Side-chain replacements in a minibinder against a SUKH-4 immunity protein

The target is the SUKH-4 immunity protein from Deinococcus.

Target sequence: MNVCQRLIRSEWGQALCSYEPASLTPWPLGSDNLVFLTDLGLPPHATDGGNLVIHFHAVEAFHFMRVNDIQGICIGETDVGVAILVDAHTGHVWAGDATGCTFMNASLKALLCCMVMYHHEFIACPLNAEDEGESDDDDLPGTPATRARADQLRARLNAIDPLALDASTQGADVSMWAYVVEEVEYGVI

Starting binder sequence: PSLEEVKAEIEGFSAEQALQKLKELYYERADAYGEFFEVLARIEAPGFTGETPEDIADLARLKELRKELRFLHKQYYEADKQYQRVMAQ

Modelled complex:
Amino acid sequence: MNVCQRLIRSEWGQALCSYEPASLTPWPLGSDNLVFLTDLGLPPHATDGGNLVIHFHAVEAFHFMRVNDIQGICIGETDVGVAILVDAHTGHVWAGDATGCTFMNASLKALLCCMVMYHHEFIACPLNAEDEGESDDDDLPGTPATRARADQLRARLNAIDPLALDASTQGADVSMWAYVVEEVEYGVI
Amino acid sequence: PSLEEVKAEIEGFSAEQALQKLKELYYERADAYGEFFEVLARIEAPGFTGETPEDIADLARLKELRKELRFLHKQYYEADKQYQRVMAQ
Repeated sequence: MNVCQRLIRSEWGQALCSYEPASLTPWPLGSDNLVFLTDLGLPPHATDGGNLVIHFHAVEAFHFMRVNDIQGICIGETDVGVAILVDAHTGHVWAGDATGCTFMNASLKALLCCMVMYHHEFIACPLNAEDEGESDDDDLPGTPATRARADQLRARLNAIDPLALDASTQGADVSMWAYVVEEVEYGVI
Repeated sequence: PSLEEVKAEIEGFSAEQALQKLKELYYERADAYGEFFEVLARIEAPGFTGETPEDIADLARLKELRKELRFLHKQYYEADKQYQRVMAQ
């Protein structure tokens, strides 16, 4: 019954690179992340099909990095150089740069699972057939159809990671997935 | 350019070209989102009627930005697909 593990293996399969347990000892990543990294591992590259592309480090490139109040371990970066941080105290995953940090997920497994789910269920399966179909008179800021689609995304995110949409995990703004839900709701994605 | 023309161009990209395109699209999308939410805030503000010339322009601009964002996302999807394909080789 681990739908997340099946999604992650289906997406990356042989490209998943597990980490040696001894190599992870210096890094306070949290037990859930340690189990995930040693049992399944990370792909060298991950995408959500929309706007997030992550390049994960080999363990030799892991390093401590503080952004705002997050005492993090940088384990990768996005295609635009935003650091992927594991909070050393909680195991939560954040995106960080010089301007601040944004909460992503409660764990690395949850992050990858949400990315695969979003890619295949929302990006690869769009609500509207064509851009030309936008000539319909829709209520602003979204339509009943895009609001229903956003509700579906909320439900999927909450099922995978109850913290994905939790504003109490704060940064300067709501979580990354909360922004993605808004984009779906307003029909911009 | 049309989506089909851009797709054809992207399908010829090296990994470096695809990654550069992803970076360009990221920033173009960030700029367009910024304006989208500024326009949206005016539409949602008290005093918006939808009937003044300014209000009608904002509604039209929001529709333009929605189309632009969808086009940028489709390009990002194609560039990412090409990047992943080349990196798997």

All structures here are predicted, and each binding outcome is computed from their interfaces rather than measured.

1. With Leu40Tyr/Tyr76Met in the binder, predicted binding to the target is impaired. Helix 2 gains a bulky phenol while helix 3 loses one. Neither this variant nor the starting design can be placed reliably on the target, so contacts cannot explain the decline.

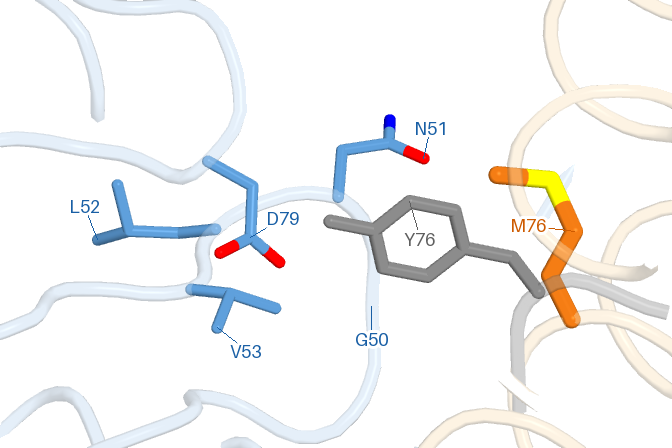
Tyr76Met, with the old side chain in gray, the new in orange, and target residues including Asn51, Val53 and Asp79 in blue. Here and below, any dashes link polar atoms that lie close in one sampled model; the text goes by what most predictions agree on, which may be fewer bonds.

2. The binder bearing Phe36Met is predicted to hold the target about as well as the starting design. A flexible thioether replaces a ring on helix 2, keeping the site hydrophobic. The binding orientation remains uncertain, and Phe36 stays.

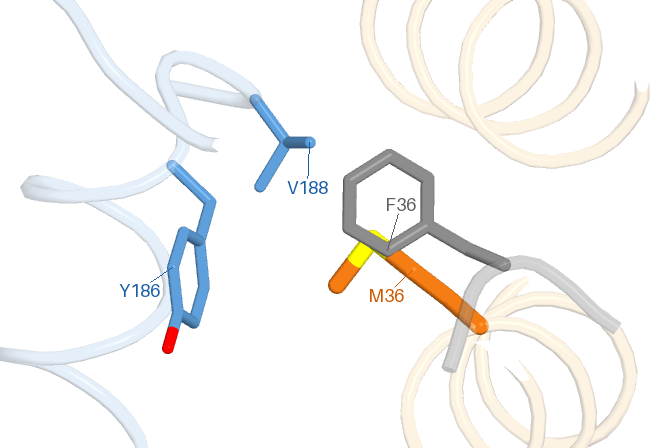
Phe36Met beside target Tyr186 and Val188.

3. Tyr76Leu comes out unfavorable for predicted binding, again without a dependable pose. Both variants lacking this helix 3 tyrosine fall behind the start, suggesting that an aliphatic side chain cannot stand in for its ring or hydroxyl.

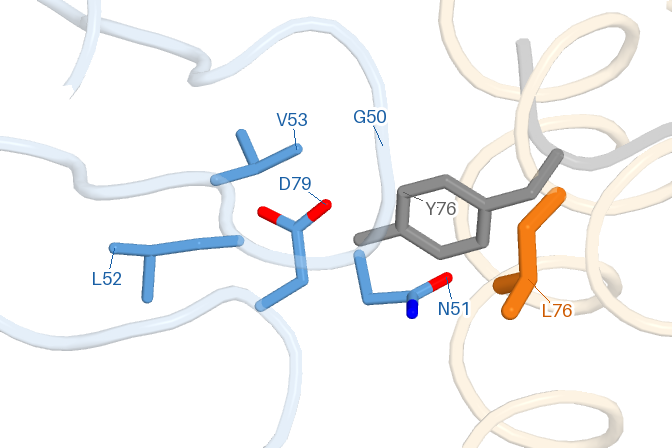
Tyr76Leu with target Gly50, Asn51, Val53 and Asp79.

4. Against the target, the Asp80Asn variant is predicted to perform far better than the starting design. The binder now takes a defined position, with Asn80 on helix 3 packing against target Thr47 and hydrogen bonding to it. Removing a negative charge may help this particular sequence settle onto an acidic target. It becomes the best design so far.

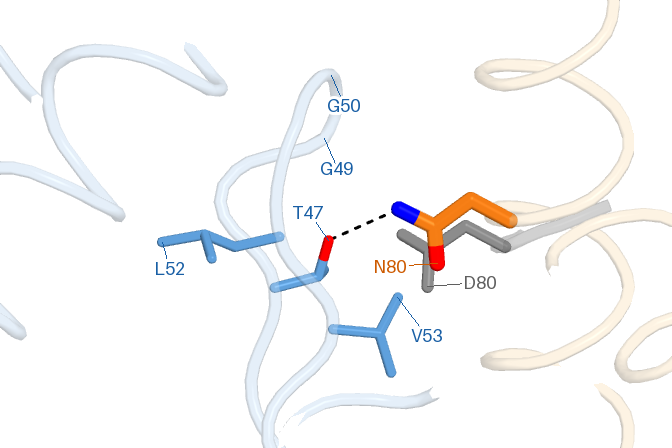
Asp80Asn with target Thr47, Gly49 and Val53.

5. The computed effect of Leu19Gln on binding is favorable. On helix 2, the leucine only grazes target Asp79, and the glutamine brushes both Asp79 and His55. An amide plausibly suits this polar edge better. Farther away, binder Leu62 comes to rest on target Pro141. Gln19 is carried forward.

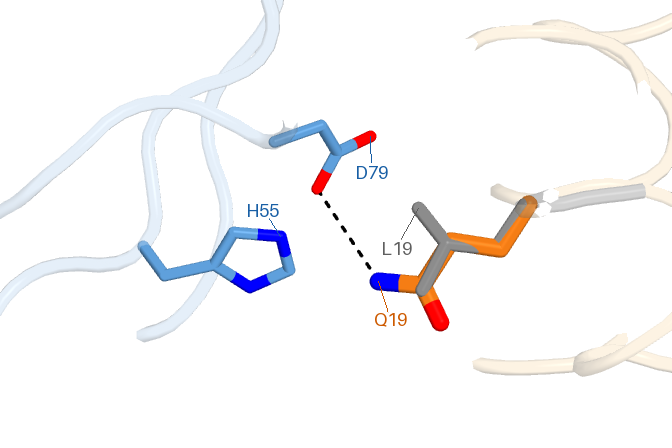
Leu19Gln near target His55 and Asp79.

6. When Leu22Trp/Phe37Leu is applied, binding is expected to strengthen. Where Leu22 scarcely reaches target Asp79, the larger indole lies against it and donates a hydrogen bond. Along helix 2, Leu37 makes lighter contact with target Tyr186 than the phenylalanine does. Binder Arg29 also gains a salt bridge to target Glu183, and binder Tyr33 a hydrogen bond to target Glu182. The credit cannot be divided at this step, and both replacements are kept.

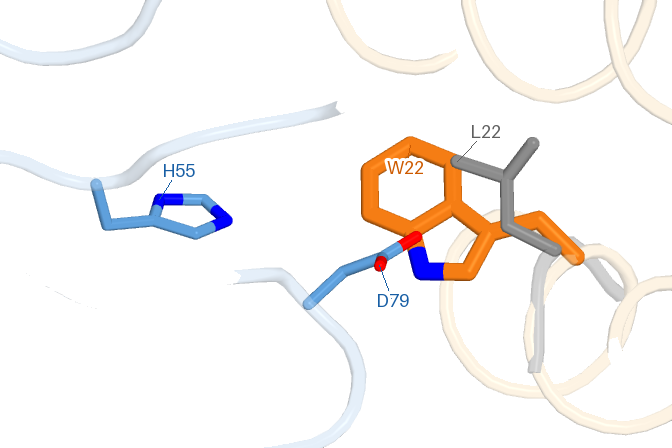
Leu22Trp near target His55 and Asp79.

7. Modelled binding under Phe36Ile/Arg70Lys is severely impaired. In the best design so far, Phe36 sits against target Pro141, Tyr186 and Val188, while Arg70 lies along target Gly187 and Val188. The variant loses its defined pose despite conserving hydrophobicity and charge, so shape probably matters at one or both sites.

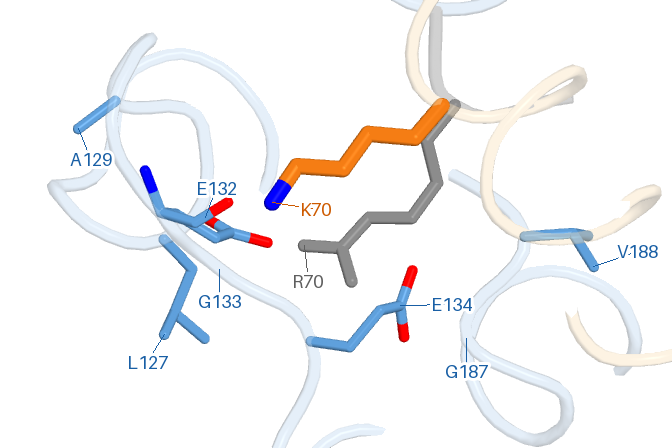
Arg70Lys, superimposed on the earlier design's pose, with target Glu132, Gly187 and Val188.

8. The binder bearing Leu59Gly is predicted to bind about as well as the best design so far. Removing this helix 3 side chain gives up its contact with target Leu140, but binder Leu62 picks that residue up, which may compensate. Leu59 stays.

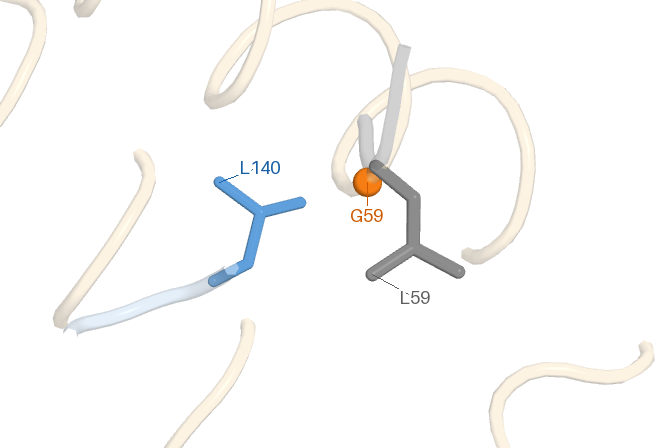
Leu59Gly beside target Leu140.

9. Phe36Trp/Tyr77Arg is strongly unfavorable in the prediction. Tyr77, on helix 3, fits against target Gly49, His119 and Ile123 and hydrogen bonds to His119, whereas arginine retains only Ile123. Trp36 keeps target Tyr186 and Val188 but loses Pro141. Losing the tyrosine's combined packing and polar contact is a plausible cause, though neither replacement is tested alone.

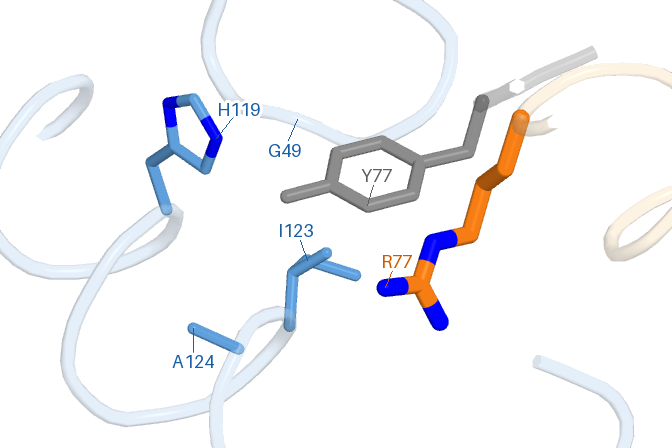
Tyr77Arg with target Gly49, His119 and Ile123.

10. The Leu69Phe variant is computed to perform far worse than the best design so far. Either side chain on helix 3 meets target Val188, but with the ring present, binder Arg29 leaves target Glu183 and the Val188 backbone and bonds to target Asn51. The extra bulk seems to disturb the neighboring polar contacts.

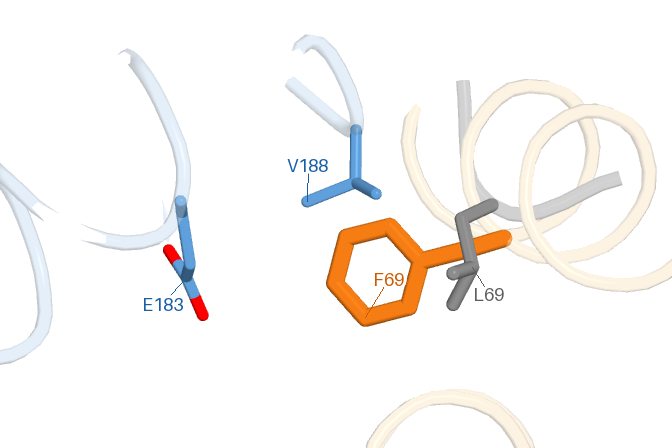
Leu69Phe with target Glu183 and Val188.

11. The predicted effect of Glu4Ser/Tyr26Gln on binding is detrimental. Position 4, on helix 1, makes no lasting target contact in either form. Tyr26 on helix 2 rests against target Val80, while glutamine only skims Val80 and Asn51, so the missing ring is the likelier cause. Binder Gln84 also loses its hydrogen bond to target His45.

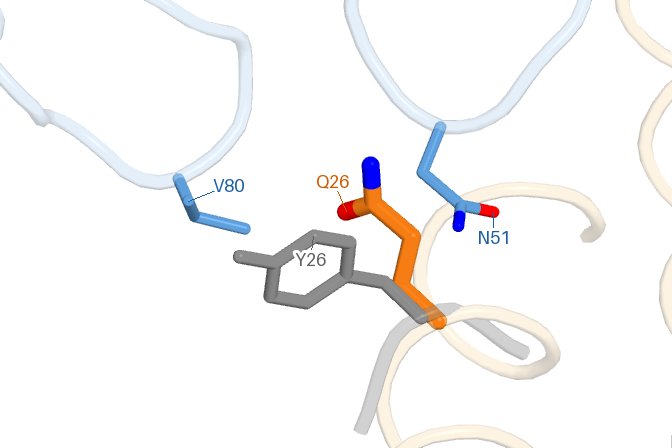
Tyr26Gln with target Asn51 and Val80.

12. When Arg66Leu is applied, binding is expected to remain much the same. Both residues on helix 3 contact target Pro141 and Val188, and leucine trades target Gly187 for Asp139 and Leu140. This suggests that the arginine contributes packing more than charge. The replacement is not kept.

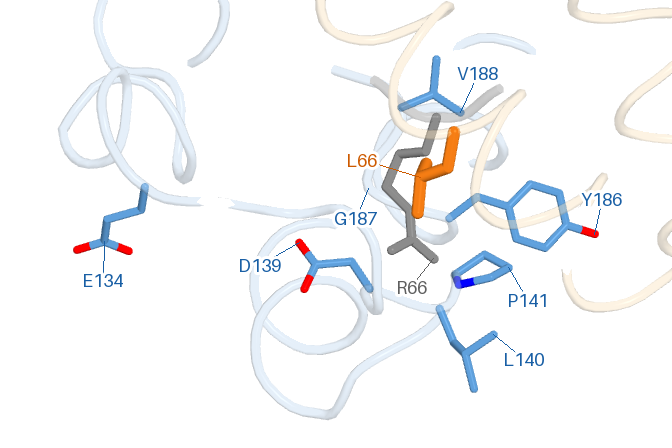
Arg66Leu with target Asp139, Leu140, Pro141, Gly187 and Val188.

13. Predicted binding under Gln84Met is preserved. Near the end of helix 3, methionine gives up the hydrogen bond to target His45 but still lies against it and also reaches target Thr47. Added packing may offset the polar loss. Gln84 stays.

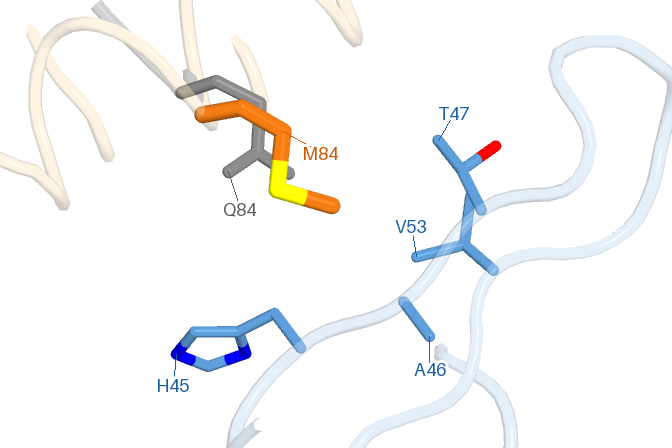
Gln84Met with target His45, Thr47 and Val53.

14. The binder bearing Lys7Arg is modelled to hold the target about as well as the best design so far. The charge is unchanged, and neither residue on helix 1 engages the target consistently. Lys7 is retained.

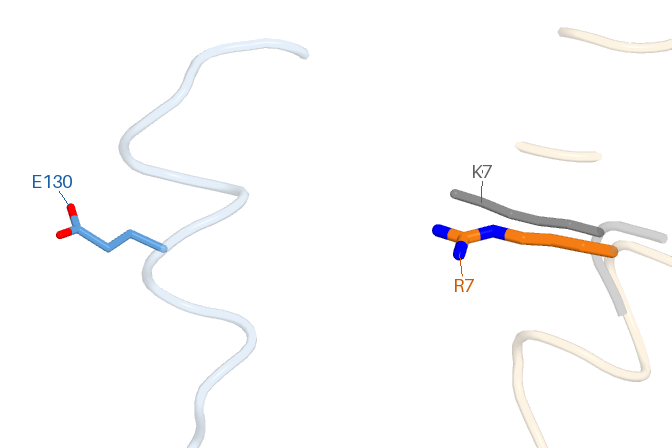
Lys7Arg with target Glu130.

15. Gln19Asn/Arg29Ser is unfavorable for computed binding. Position 19 remains a glancing contact, but serine is too short to replace Arg29 on helix 2, and both the salt bridge to target Glu183 and the hydrogen bond to the target's Val188 backbone disappear. That echoes step 10, although the paired replacement leaves the cause an inference.

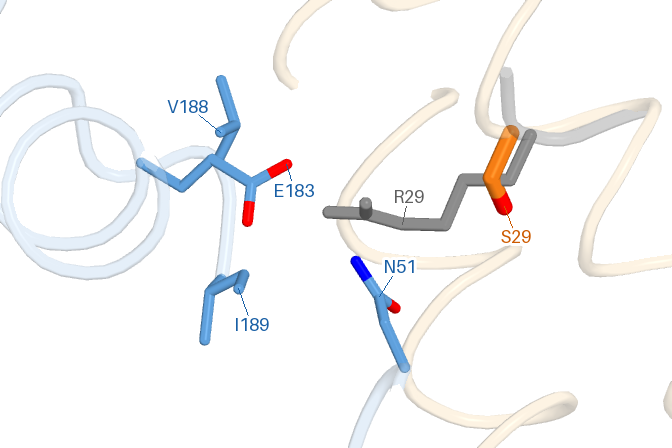
Arg29Ser with target Asn51, Glu183 and Val188.

16. Against the target, the Asn80Asp variant is predicted to outperform the best design so far. By now Asn80 only grazes target Thr47 and Val53. The restored aspartate hydrogen bonds to target His45, despite the like charge of target Asp79 nearby, and binder Trp22 and Tyr26 gain packing against target Asn51. This reverses step 4, so the preference here apparently depends on the rest of the interface. Asp80 is carried forward.

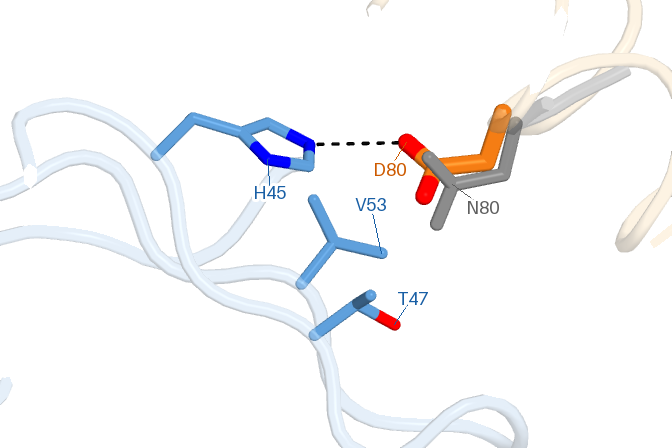
Asn80Asp with target His45, Thr47 and Val53.

17. The modelled effect of Trp22Leu on binding is detrimental. The indole spans target Asn51, Val53 and Asp79, while leucine keeps only a faint contact with Asp79. Binder Arg29 again loses its salt bridge to target Glu183. This step isolates position 22 and supports a contribution from the tryptophan itself.

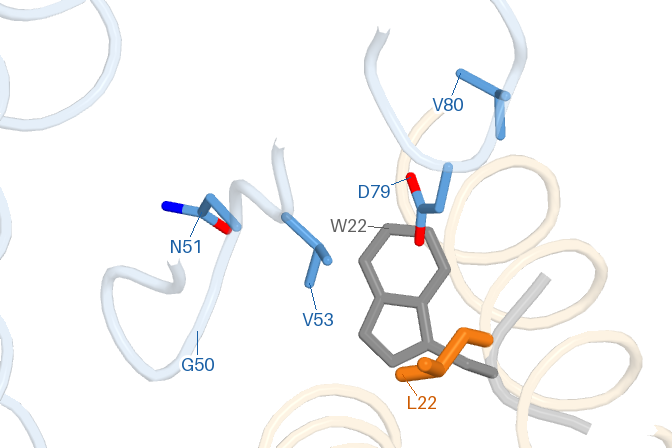
Trp22Leu with target Asn51, Val53 and Asp79.

18. When Leu40Phe is applied, predicted binding is essentially unchanged. Both side chains on helix 2 rest against target Pro141 and Tyr186, so the site seems to accommodate a ring without rewarding it. Leu40 stays.

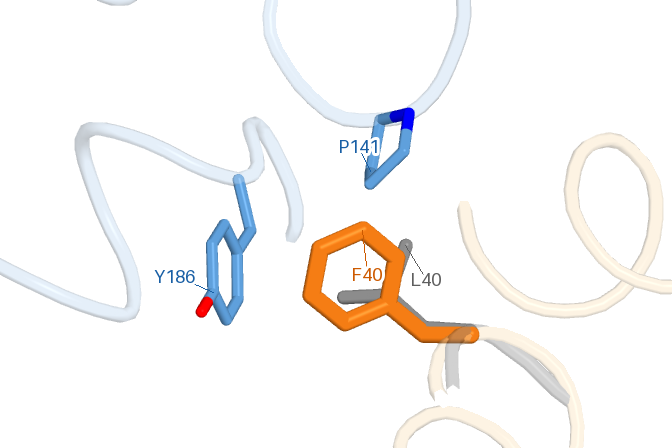
Leu40Phe with target Pro141 and Tyr186.

The best design overall comes from step 16. It differs from the start by Leu19Gln/Leu22Trp/Phe37Leu and is predicted to bind far better, with a well-defined interface.

Final binder sequence: PSLEEVKAEIEGFSAEQAQQKWKELYYERADAYGEFLEVLARIEAPGFTGETPEDIADLARLKELRKELRFLHKQYYEADKQYQRVMAQ

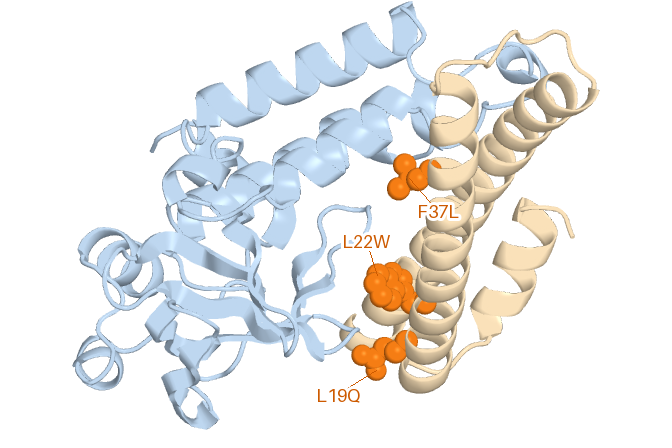
The final complex, with the target in pale blue, the binder in pale orange and the side chains that differ from the start as orange spheres.

The predictions favor a binder whose helices 2 and 3 cover the target's hydrophobic patch at Pro141, Tyr186 and Val188, here with Tyr33, Phe36 and leucines 37, 40, 62 and 69. Beside that patch they favor a long, positive side chain at binder position 29, since each variant that loses the arginine's salt bridge to target Glu183 fares worse.

Aromatic binder residues carry much of the rest. Trp22 spreads across target Asn51, Val53 and Asp79, Tyr26 covers target Val80, and Tyr76 hydrogen bonds to target Asn51. His73 and Tyr77 combine packing with hydrogen bonds to the target's Gly49 backbone and His119, respectively. At the edge, glutamine is preferred to leucine at binder position 19, and position 80 favors whichever of aspartate or asparagine can form a hydrogen bond in that setting.

The replacements tried at binder positions 7, 59, 66 and 84, and phenylalanine at 40, make little predicted difference. The models argue against phenylalanine at 69 and leucine at 22 or 76. On the weaker evidence of paired replacements, they also favor leaving Tyr26, Arg29, Phe36, Arg70 and Tyr77 in place.